An antibody against a halobacterial DUF5615 protein, mutation by mutation

A tryptophan sits one residue from the end of our target, a DUF5615 domain-containing protein from Halobacteriales, offering a broad aromatic face to an antibody Fv. All structures and binding outcomes here are computed, and none has been measured in the lab.

Target sequence: MAQLSFLADEHVKRSYIHALRGNGVDVVAVIEGDRTGQKDDVHLQRSSQRNLVVVTNDDDFVRLAQKQSHTGIVFYSEQNHDPSDFVTAIRRIDRFFSPDDMRNHVEWLENWL

Starting antibody: VH: QVQLVQSGAEVKKPGSSVKVSCKASGGSISRLAISWVRQAPGQGLEWMGWIVSYVDALNYAQKFQGRVIITADESSNTAYMELNSLKSEDTAVYYCAKLTPYFFIQPPKRNDKDLDIWGQGTMVTVSS VL: DIVLTQTPLSLPVSLGDQASISCRSSQSLVDILGENYLHWYLQKPGQSPKLLIYKASNRASGVPDRFSGSGSGTDFTLKISRVEAEDLGVYFCSQSVLRYPHTFGAGTKLELK

A model of the two together, with the target as the first chain:
């Protein structure tokens, strides 16, 4: 059974989010705020409070998050994964890692393809 | 502590197949990232692929795609590597290894003694 | 594939000598977090390879402090400050950068003069 809950940031394609949910992955999509970006701080705080693993392809976000404690990040570098491959990798990560394993950890989606 | 023990040496004819076993103790084989690496006599190391069977993760090096089959059997706590259509250049020592997570998986930084674990190697000789 | 070029391929020494082995990569081994995915192994005669140094400069458990690794990006060095008899064997560099397959250098044989 799935152990992790995920927060997909605003850069994660809707096709990936749809495919993840269709395959039983617990994922919350970031609700886009206005252009000021102030809501992003609230979403990062909420992910930590809810023990959510952030799924992102934004390497600047990853570098910033690594300067502090976080509840885990799944990073991907390729923008054009087939949605079924994306789901497969996330499900492998979900089954392999506990929430404790993910604490302060960055895992690369491409390791699980 | 996990240990990996491999099957014994084999002598094979060209065109045949070999299946090398790798039995784990001190941990479940299905939850380990098991790689297969070979070394021809007097040569360097060559990675063949890996498996994490608990999550159905499996990868083959492109050179061996189509000839290698890597599996794991949880009930016997054993991983297997089968290499088909053997040629004389497949003569090598074949290793199974739990490679450290920084190859595939980043573990918590708590325990250096969970680093690499290698089987003892299995010599496979392919000759007519 | 990422090609690792080791020099020298053979390194004759006397016990007590300093030894230095180079590994050069065909492309950068650094990730977005600044970690270099270059590792060093020693294979003693008749034995399996044993990890010495991981991520360029970190000594594995039980490895004496006479072993040190350095370098970043494409150029890496393993040094042994005072060679002992137990250090004889073949040294391999290896890389585990994202994108499979993993590759190894051809090896450097450290042997007595």
């Amino acid at each position: 059974m799935a152990q992790l809950s995920f927060l997909a940031d605003e850069h994660v394609k809707r096709s990936y989010i749809h495919a993840l949910r269709g395959n039983g992955v617990d994922v919350v999509a970031v609700i886009e705020g206005d252009r000021t970006g102030q809501k992003d701080d609230v979403h990062l705080q909420r992910s930590s409070q809810r023990n959510l693993v952030v799924v992102t392809n934004d390497d600047d976000f990853v570098r910033l998050a690594q300067k502090q404690s976080h509840t885990g990040i799944v990073f991907y570098s390729e923008q054009n994964h087939d949605p079924s491959d994306f789901v497969t990798a996330i499900r492998r990560i979900d089954r392999f890692f506990s929430p404790d394993d993910m604490r302060n950890h960055v895992e690369w989606l491409e390791n699980w393809l | 502590q996990v240990q990996l023990v491999q099957s014994g040496a084999e002598v094979k004819k060209p065109g045949s197949s070999v299946k090398v076993s790798c039995k784990a103790s001190g941990g479940s084989i299905s939850r380990l990232a098991i790689s297969w690496v070979r070394q021809a006599p007097g040569q360097g190391l060559e990675w063949m692929g890996w498996i994490v069977s608990y999550v159905d993760a499996l990868n083959y090096a492109q050179k061996f795609q189509g000839r290698v089959i890597i599996t794991a059997d949880e009930s016997s706590n054993t991983a297997y590597m089968e290499l088909n259509s053997l040629k004389s250049e497949d003569t090598a020592v074949y290793y199974c290894a739990k490679l450290t997570p920084y190859f595939f998986i980043q573990p918590p930084k708590r325990n250096d003694k969970d680093l690499d674990i290698w089987g003892q190697g299995t010599m496979v000789t392919v000759s007519s | 594939d990422i090609v690792l070029t080791q020099t020298p391929l053979s390194l004759p020494v006397s016990l007590g000598d300093q030894a230095s082995i180079s590994c050069r990569s065909s492309q950068s081994l650094v990730d977005i977090l600044g970690e270099n995915y270059l590792h060093w192994y020693l294979q003693k005669p008749g034995q399996s390879p044993k990890l010495l140094i991981y991520k360029a400069s970190n000594r594995a458990s039980g490895v004496p402090d006479r072993f040190s690794g350095s370098g970043s990006g494409t150029d890496f060095t393993l040094k042994i400050s005072r060679v002992e008899a137990e250090d004889l064997g073949v040294y391999f560099c290896s890389q585990s950068v994202l994108r499979y397959p993993h590759t190894f250098g051809a090896g450097t044989k450290l042997e007595l003069k």

Numbering runs sequentially along each chain rather than following an antibody scheme. That tryptophan is Trp112, and with the target's Arg92, Arg95 and Phe96 it forms a helical patch met by heavy-chain CDR-H2 and CDR-H3. The light chain lies against the target's strand residue Trp108 and reaches across to Val62 and Phe75. Each trial mutates the reference, the best design so far, which begins as the starting antibody.

Would heavy-chain L32Y outcompete the reference for the target?

Prediction: Plausibly not; they look evenly matched. Neither leucine nor tyrosine at this CDR-H1 position keeps a lasting contact with the target, so the added ring appears to have nothing to work with. The leucine stays.

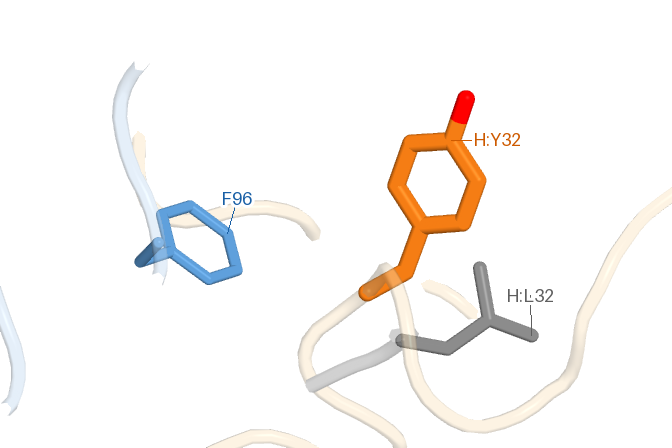
Heavy-chain L32Y near the target's Phe96, with the old side chain in gray, the new one in orange and target residues in blue. In every panel, a dashed line is a polar contact in that particular model; the text counts only contacts that most of the models share.

Is light-chain I32N + Y100Q a tighter or a looser binder than the reference?

Prediction: Looser. Light-chain Ile32, in CDR-L1, nestles against the target's Asp59, Val62, Phe75 and Trp108, and its backbone hydrogen-bonds to Arg63. Light-chain Tyr100, in CDR-L3, has no regular contact. The variant cannot be placed reliably, but a polar asparagine on that largely greasy surface is the likelier culprit.

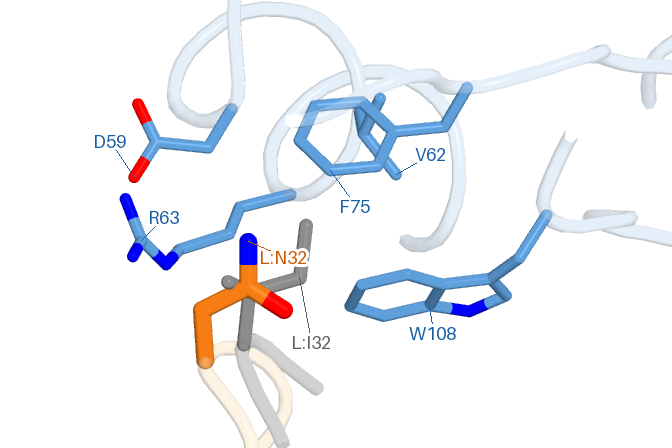
Light-chain I32N overlaid on the earlier pose, with the target's Val62, Phe75 and Trp108.

What does heavy-chain I105F do to the bound state?

Prediction: The bound state is essentially unaltered. Heavy-chain Ile105, in CDR-H3, rests on the target's Phe96 and Trp112. Phenylalanine keeps neither contact, while light-chain Leu33 picks up the target's Val62. The isoleucine's packing seems dispensable, or else is compensated. The reference stands.

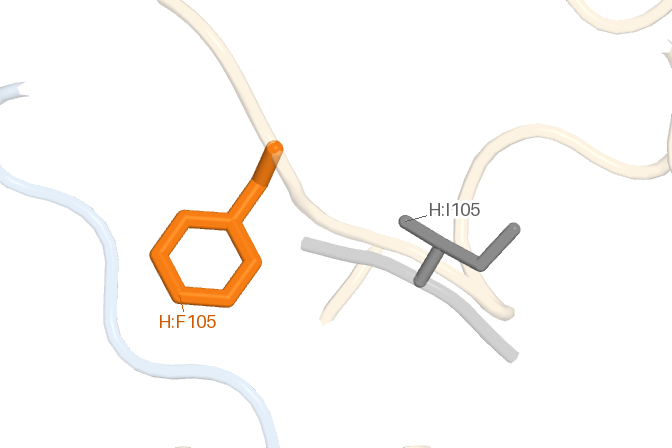
Heavy-chain I105F with the old binder overlaid on the new pose, and no target residue close enough to draw.

Would heavy-chain R31W + A57Q beat the reference to the target?

Prediction: No, plausibly it would lose by a wide margin. Heavy-chain Arg31, in CDR-H1, only grazes the target's Arg95 and Phe96, while heavy-chain Ala57, in CDR-H2, sits against Arg92 and Trp112. No trustworthy pose emerges. Tryptophan may crowd the edge of the site, or glutamine may be too polar beside the target's indole ring.

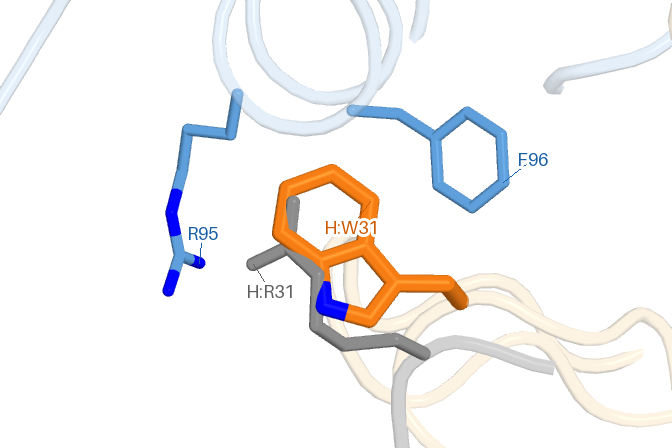
Heavy-chain R31W overlaid on the earlier pose, beside the target's Arg95 and Phe96.

Does heavy-chain V52T + D56K bind more tightly or more loosely?

Prediction: Much more loosely. In CDR-H2, heavy-chain Val52 leans on the target's Phe96, and heavy-chain Asp56 makes a backbone hydrogen bond to Arg92. The variant's placement is uncertain. Both changes look unsuitable: threonine brings a hydroxyl to a nonpolar contact, and lysine puts positive charge near two target arginines.

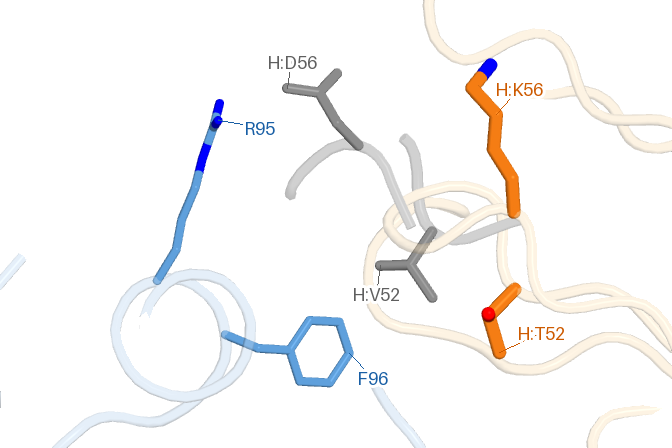
Heavy-chain V52T + D56K with the target's Arg95 and Phe96.

How does heavy-chain Y54Q + light-chain L98F affect the bound state?

Prediction: It is about as stable as before. In CDR-H2, glutamine keeps the tyrosine's backbone hydrogen bond to the target's Arg95 and trades packing for a second hydrogen bond. In CDR-L3, phenylalanine retains the leucine's contacts with the target's Trp108 and Glu110 but drops Asn111. Light-chain Leu33 also leaves the target's Gln66. Gains and losses may cancel, and neither mutation is kept.

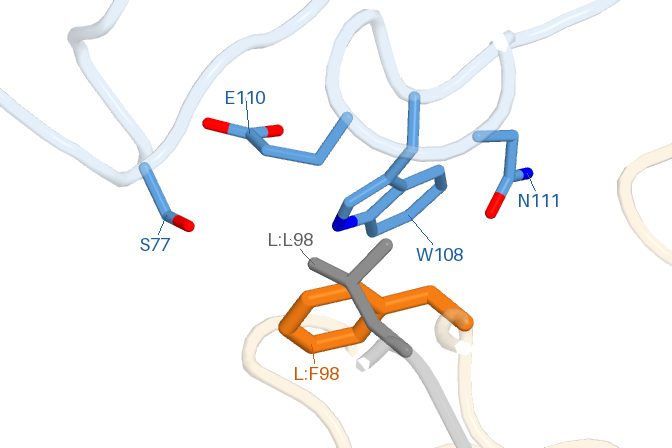
Light-chain L98F with the target's Trp108, Glu110 and Asn111.

Would heavy-chain Y102R + light-chain H102L outcompete the reference?

Prediction: No, plausibly it would lose badly. Neither original residue, in CDR-H3 and CDR-L3 respectively, holds onto the target, and the variant has no dependable pose. Contacts don't explain this result. These residues may support the shape of the loops or the pairing of the chains.

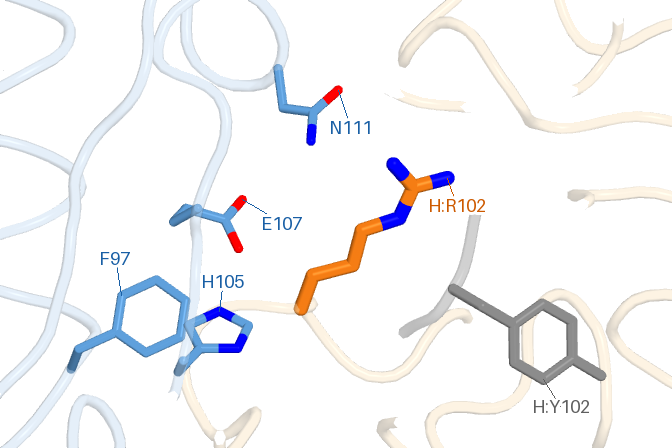
Heavy-chain Y102R overlaid on the earlier pose, near the target's Phe97, His105, Glu107 and Asn111.

Relative to the reference, is heavy-chain L58K + light-chain I32T tighter or looser?

Prediction: Looser. Heavy-chain Leu58, in CDR-H2, has no persistent target contact, whereas light-chain Ile32 covers the patch around the target's Val62 and Phe75. The variant cannot be positioned with confidence. Both polar replacements of that isoleucine accompany a loss, suggesting a need for nonpolar bulk, though neither is tested alone.

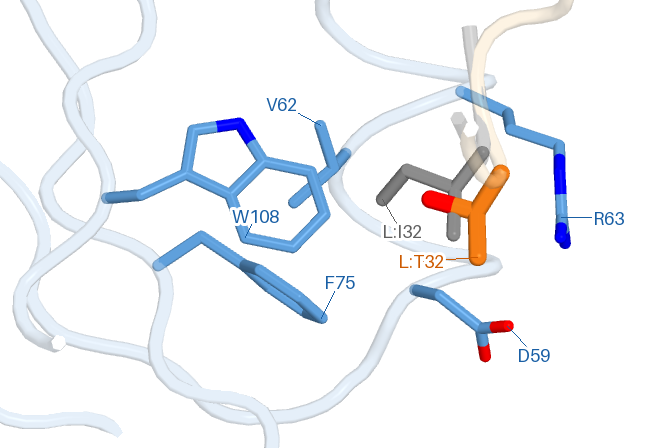
Light-chain I32T overlaid on the earlier pose, with the target's Val62, Arg63 and Phe75.

What is the impact of heavy-chain I105R + light-chain L98P on the bound state?

Prediction: The bound state is stabilised. The arginine gives up the isoleucine's packing on the target's Phe96 and Trp112, and the proline keeps only Trp108 of the leucine's partners. Light-chain Leu33 gains the target's Val62, while light-chain Ile32 loses Trp108. Contacts alone don't account for the improvement. Proline may stiffen CDR-L3 in a useful shape, but the credit belongs to the pair, which enters the reference.

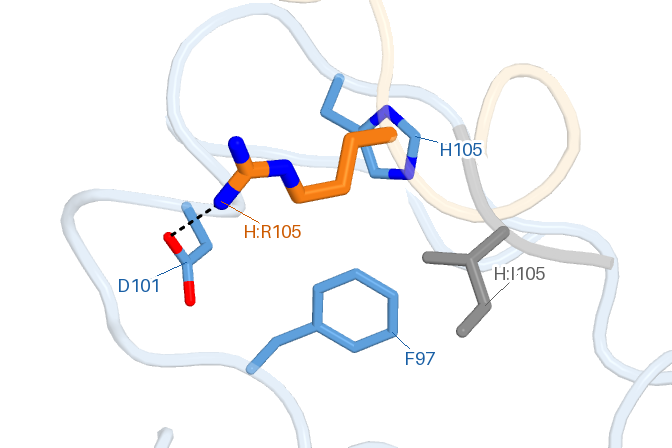
Heavy-chain I105R with the old binder overlaid on the new pose, near the target's Phe97, Asp101 and His105.

Would heavy-chain R110T + light-chain R99G win out over the reference?

Prediction: Yes, plausibly it would. Heavy-chain position 110, in CDR-H3, stays off the target either way. Light-chain Arg99, in CDR-L3, has a salt bridge to the target's Glu78 and rests on Glu110, while glycine merely brushes Glu110 and Asn111. Meanwhile heavy-chain Asp56 gains a salt bridge to the target's Arg95, and heavy-chain Tyr54 stops packing on that arginine. Shedding two long, charged side chains may let the antibody settle differently. Both mutations carry forward.

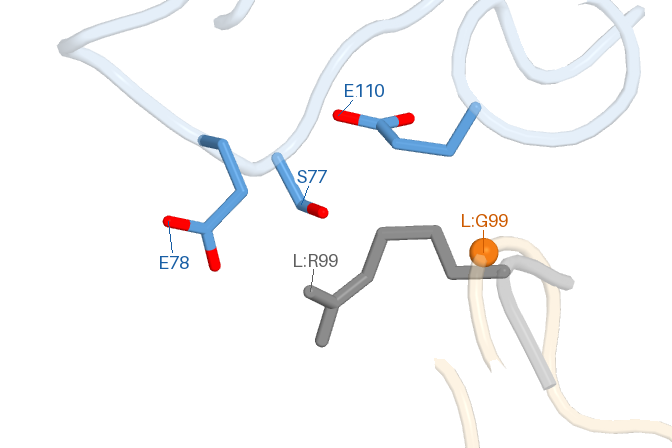
Light-chain R99G with the target's Ser77, Glu78 and Glu110.

Is heavy-chain R105L + P107E a tighter or a looser binder?

Prediction: Neither; affinity roughly matches the reference. In CDR-H3, the arginine only skims the target's Phe97 and His105, and the proline skims Asp101. Their replacements make no lasting contact, although heavy-chain Arg31 gains a hydrogen bond to the backbone of the target's Phe96. This stretch seems tolerant, and the reference is unchanged.

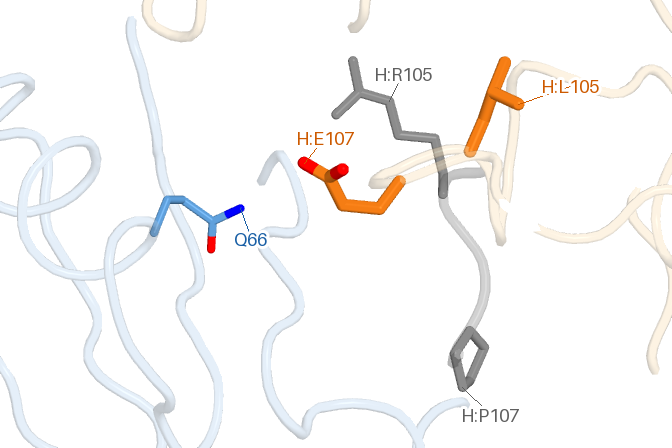
Heavy-chain R105L + P107E with the old binder overlaid on the new pose, and the target's Gln66.

How does the bound state respond to heavy-chain Y54W + light-chain G99I?

Prediction: It is destabilised. The tryptophan packs against the target's Arg95 and hydrogen-bonds to its backbone. The isoleucine, where glycine hardly touched, meets the target's Glu110 and makes a backbone hydrogen bond to Asn111. Yet the salt bridge from heavy-chain Asp56 to the target's Arg95 disappears. The extra bulk may disturb a better arrangement, and both mutations are dropped.

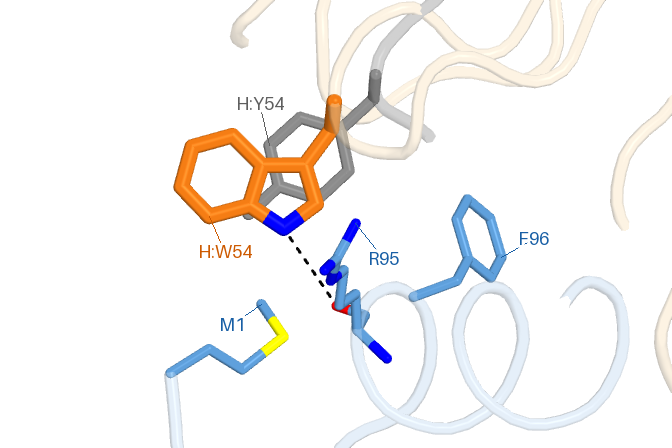
Heavy-chain Y54W with the target's Met1, Arg95 and Phe96.

Would heavy-chain R105L + P108F outcompete the reference?

Prediction: Plausibly not; the two look level. The leucine glances off the target's His105 and Val106, a touch as light as the arginine's, and neither proline nor phenylalanine engages the target. Heavy-chain Lys109 adds a hydrogen bond to the backbone of the target's Asp100, with no evident payoff. The reference stays.

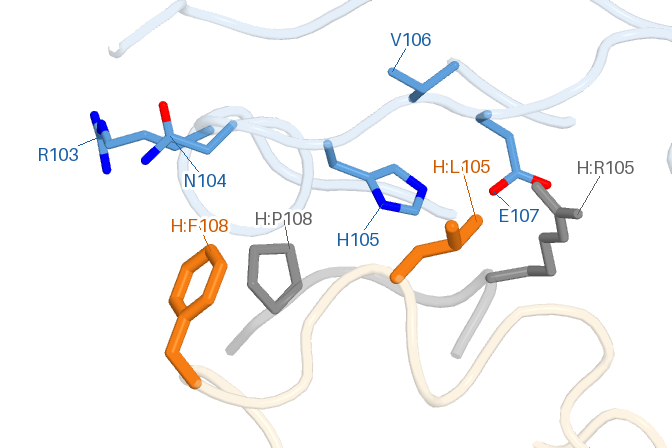
Heavy-chain R105L + P108F with the old binder overlaid on the new pose, beside the target's His105, Val106 and Glu107.

Does heavy-chain R105V + light-chain P98L tighten or loosen binding?

Prediction: It loosens it greatly. The valine, like the arginine, is marginal, just reaching the target's Trp108. The leucine adds the target's Glu110 to the proline's contacts with Trp108 and Asn111. Heavy-chain Tyr54 packs on the target's Arg95 again, but heavy-chain Asp56 loses its salt bridge and light-chain Ile32 loses the target's Val62. Since heavy-chain position 105 tolerates other swaps, removing the proline is the likelier cause.

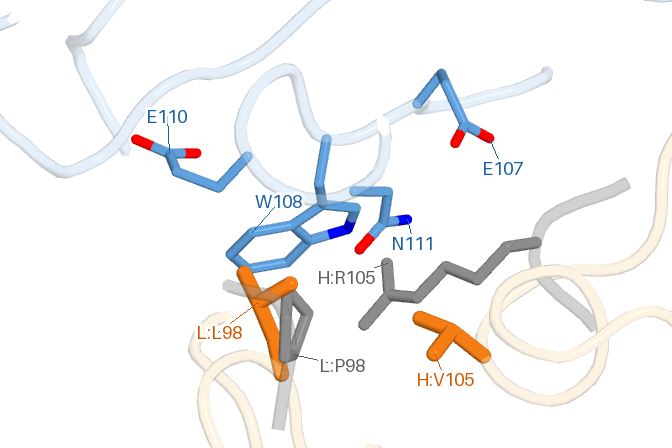
Light-chain P98L + heavy-chain R105V with the target's Trp108, Glu110 and Asn111.

What does heavy-chain A57L do to the bound state?

Prediction: The bound state is stabilised. In the current reference, the alanine reaches only the target's Arg92, whereas leucine spans Arg92 and Trp112. Heavy-chain Tyr54 and Phe104 also close onto the target's Phe96, and heavy-chain Val55 gains a backbone hydrogen bond to Arg92. A larger nonpolar side chain plausibly fills the space beside the indole, which also fits the poor showing of the glutamine variant. This mutation earns the credit alone and joins the reference.

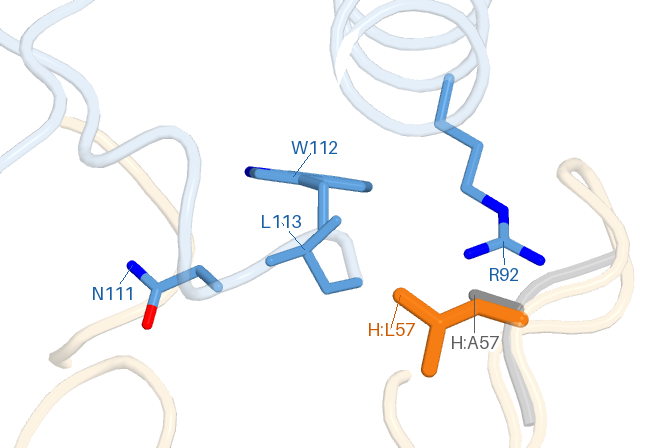
Heavy-chain A57L with the target's Arg92, Asn111, Trp112 and Leu113.

Would heavy-chain Y54F outcompete the reference?

Prediction: Plausibly not; they look evenly matched. Phenylalanine preserves the backbone hydrogen bond to the target's Arg95 and the packing on Arg95 and Phe96, so the hydroxyl appears unnecessary. Heavy-chain Val52 slips off the target's Phe96 and heavy-chain Phe103 off Trp112, at no apparent cost. The tyrosine remains.

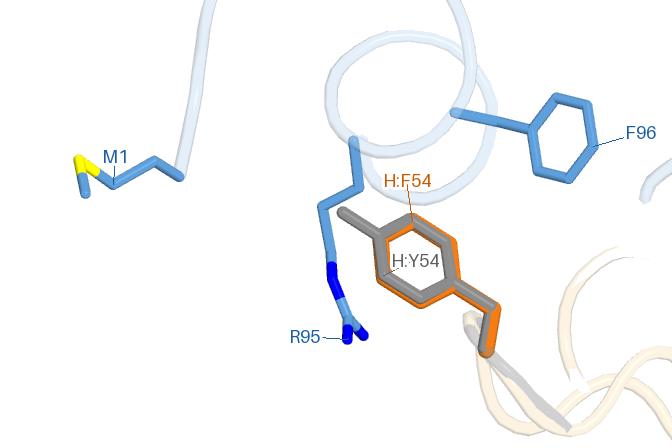
Heavy-chain Y54F with the target's Met1, Arg95 and Phe96.

The best design overall carries heavy-chain A57L + I105R + R110T and light-chain L98P + R99G. It is predicted to bind far better than the starting antibody, with moderate confidence in the modelled interface.

Final antibody: VH: QVQLVQSGAEVKKPGSSVKVSCKASGGSISRLAISWVRQAPGQGLEWMGWIVSYVDLLNYAQKFQGRVIITADESSNTAYMELNSLKSEDTAVYYCAKLTPYFFRQPPKTNDKDLDIWGQGTMVTVSS VL: DIVLTQTPLSLPVSLGDQASISCRSSQSLVDILGENYLHWYLQKPGQSPKLLIYKASNRASGVPDRFSGSGSGTDFTLKISRVEAEDLGVYFCSQSVPGYPHTFGAGTKLELK

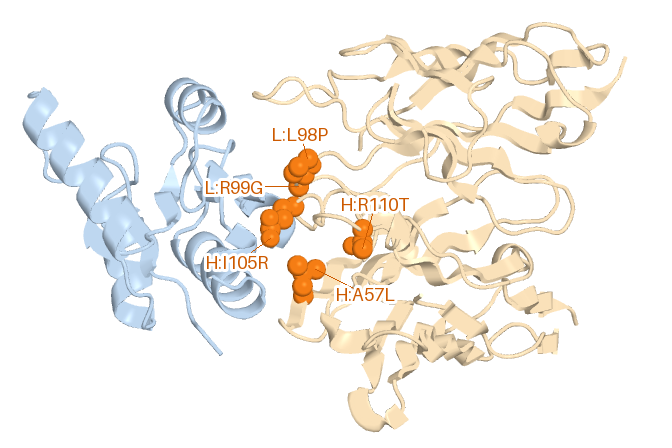
The final complex, with the target in pale blue, the antibody in pale orange and side chains that differ from the start as orange spheres.

So what does this target want? Around its Arg92, Arg95, Phe96 and Trp112, the predictions favor nonpolar packing from heavy-chain Val52, Val55, Phe103, Phe104 and Leu57, the one improvement shown in isolation. Heavy-chain positions 54 to 56 supply backbone hydrogen bonds. Tyrosine and phenylalanine serve equally at 54, and aspartate at 56 complements the target's Arg95.

On the light chain, the predictions favor Ile32 against the target's Val62 and Phe75, with Asp31 and Leu33 against Trp108. In CDR-L3 they favor a compact Pro98 and Gly99, though both arrive with partner mutations. Heavy-chain positions 32, 105, 107 and 108 look comparatively forgiving.

The changes to avoid, all inferred from paired mutations, are polar side chains at light-chain 32 or heavy-chain 52 and 57, positive charge at heavy-chain 56, and bulky additions at heavy-chain 31 or light-chain 99. Replacing both chains' residues at position 102 is also predicted to be costly, though neither holds the target directly.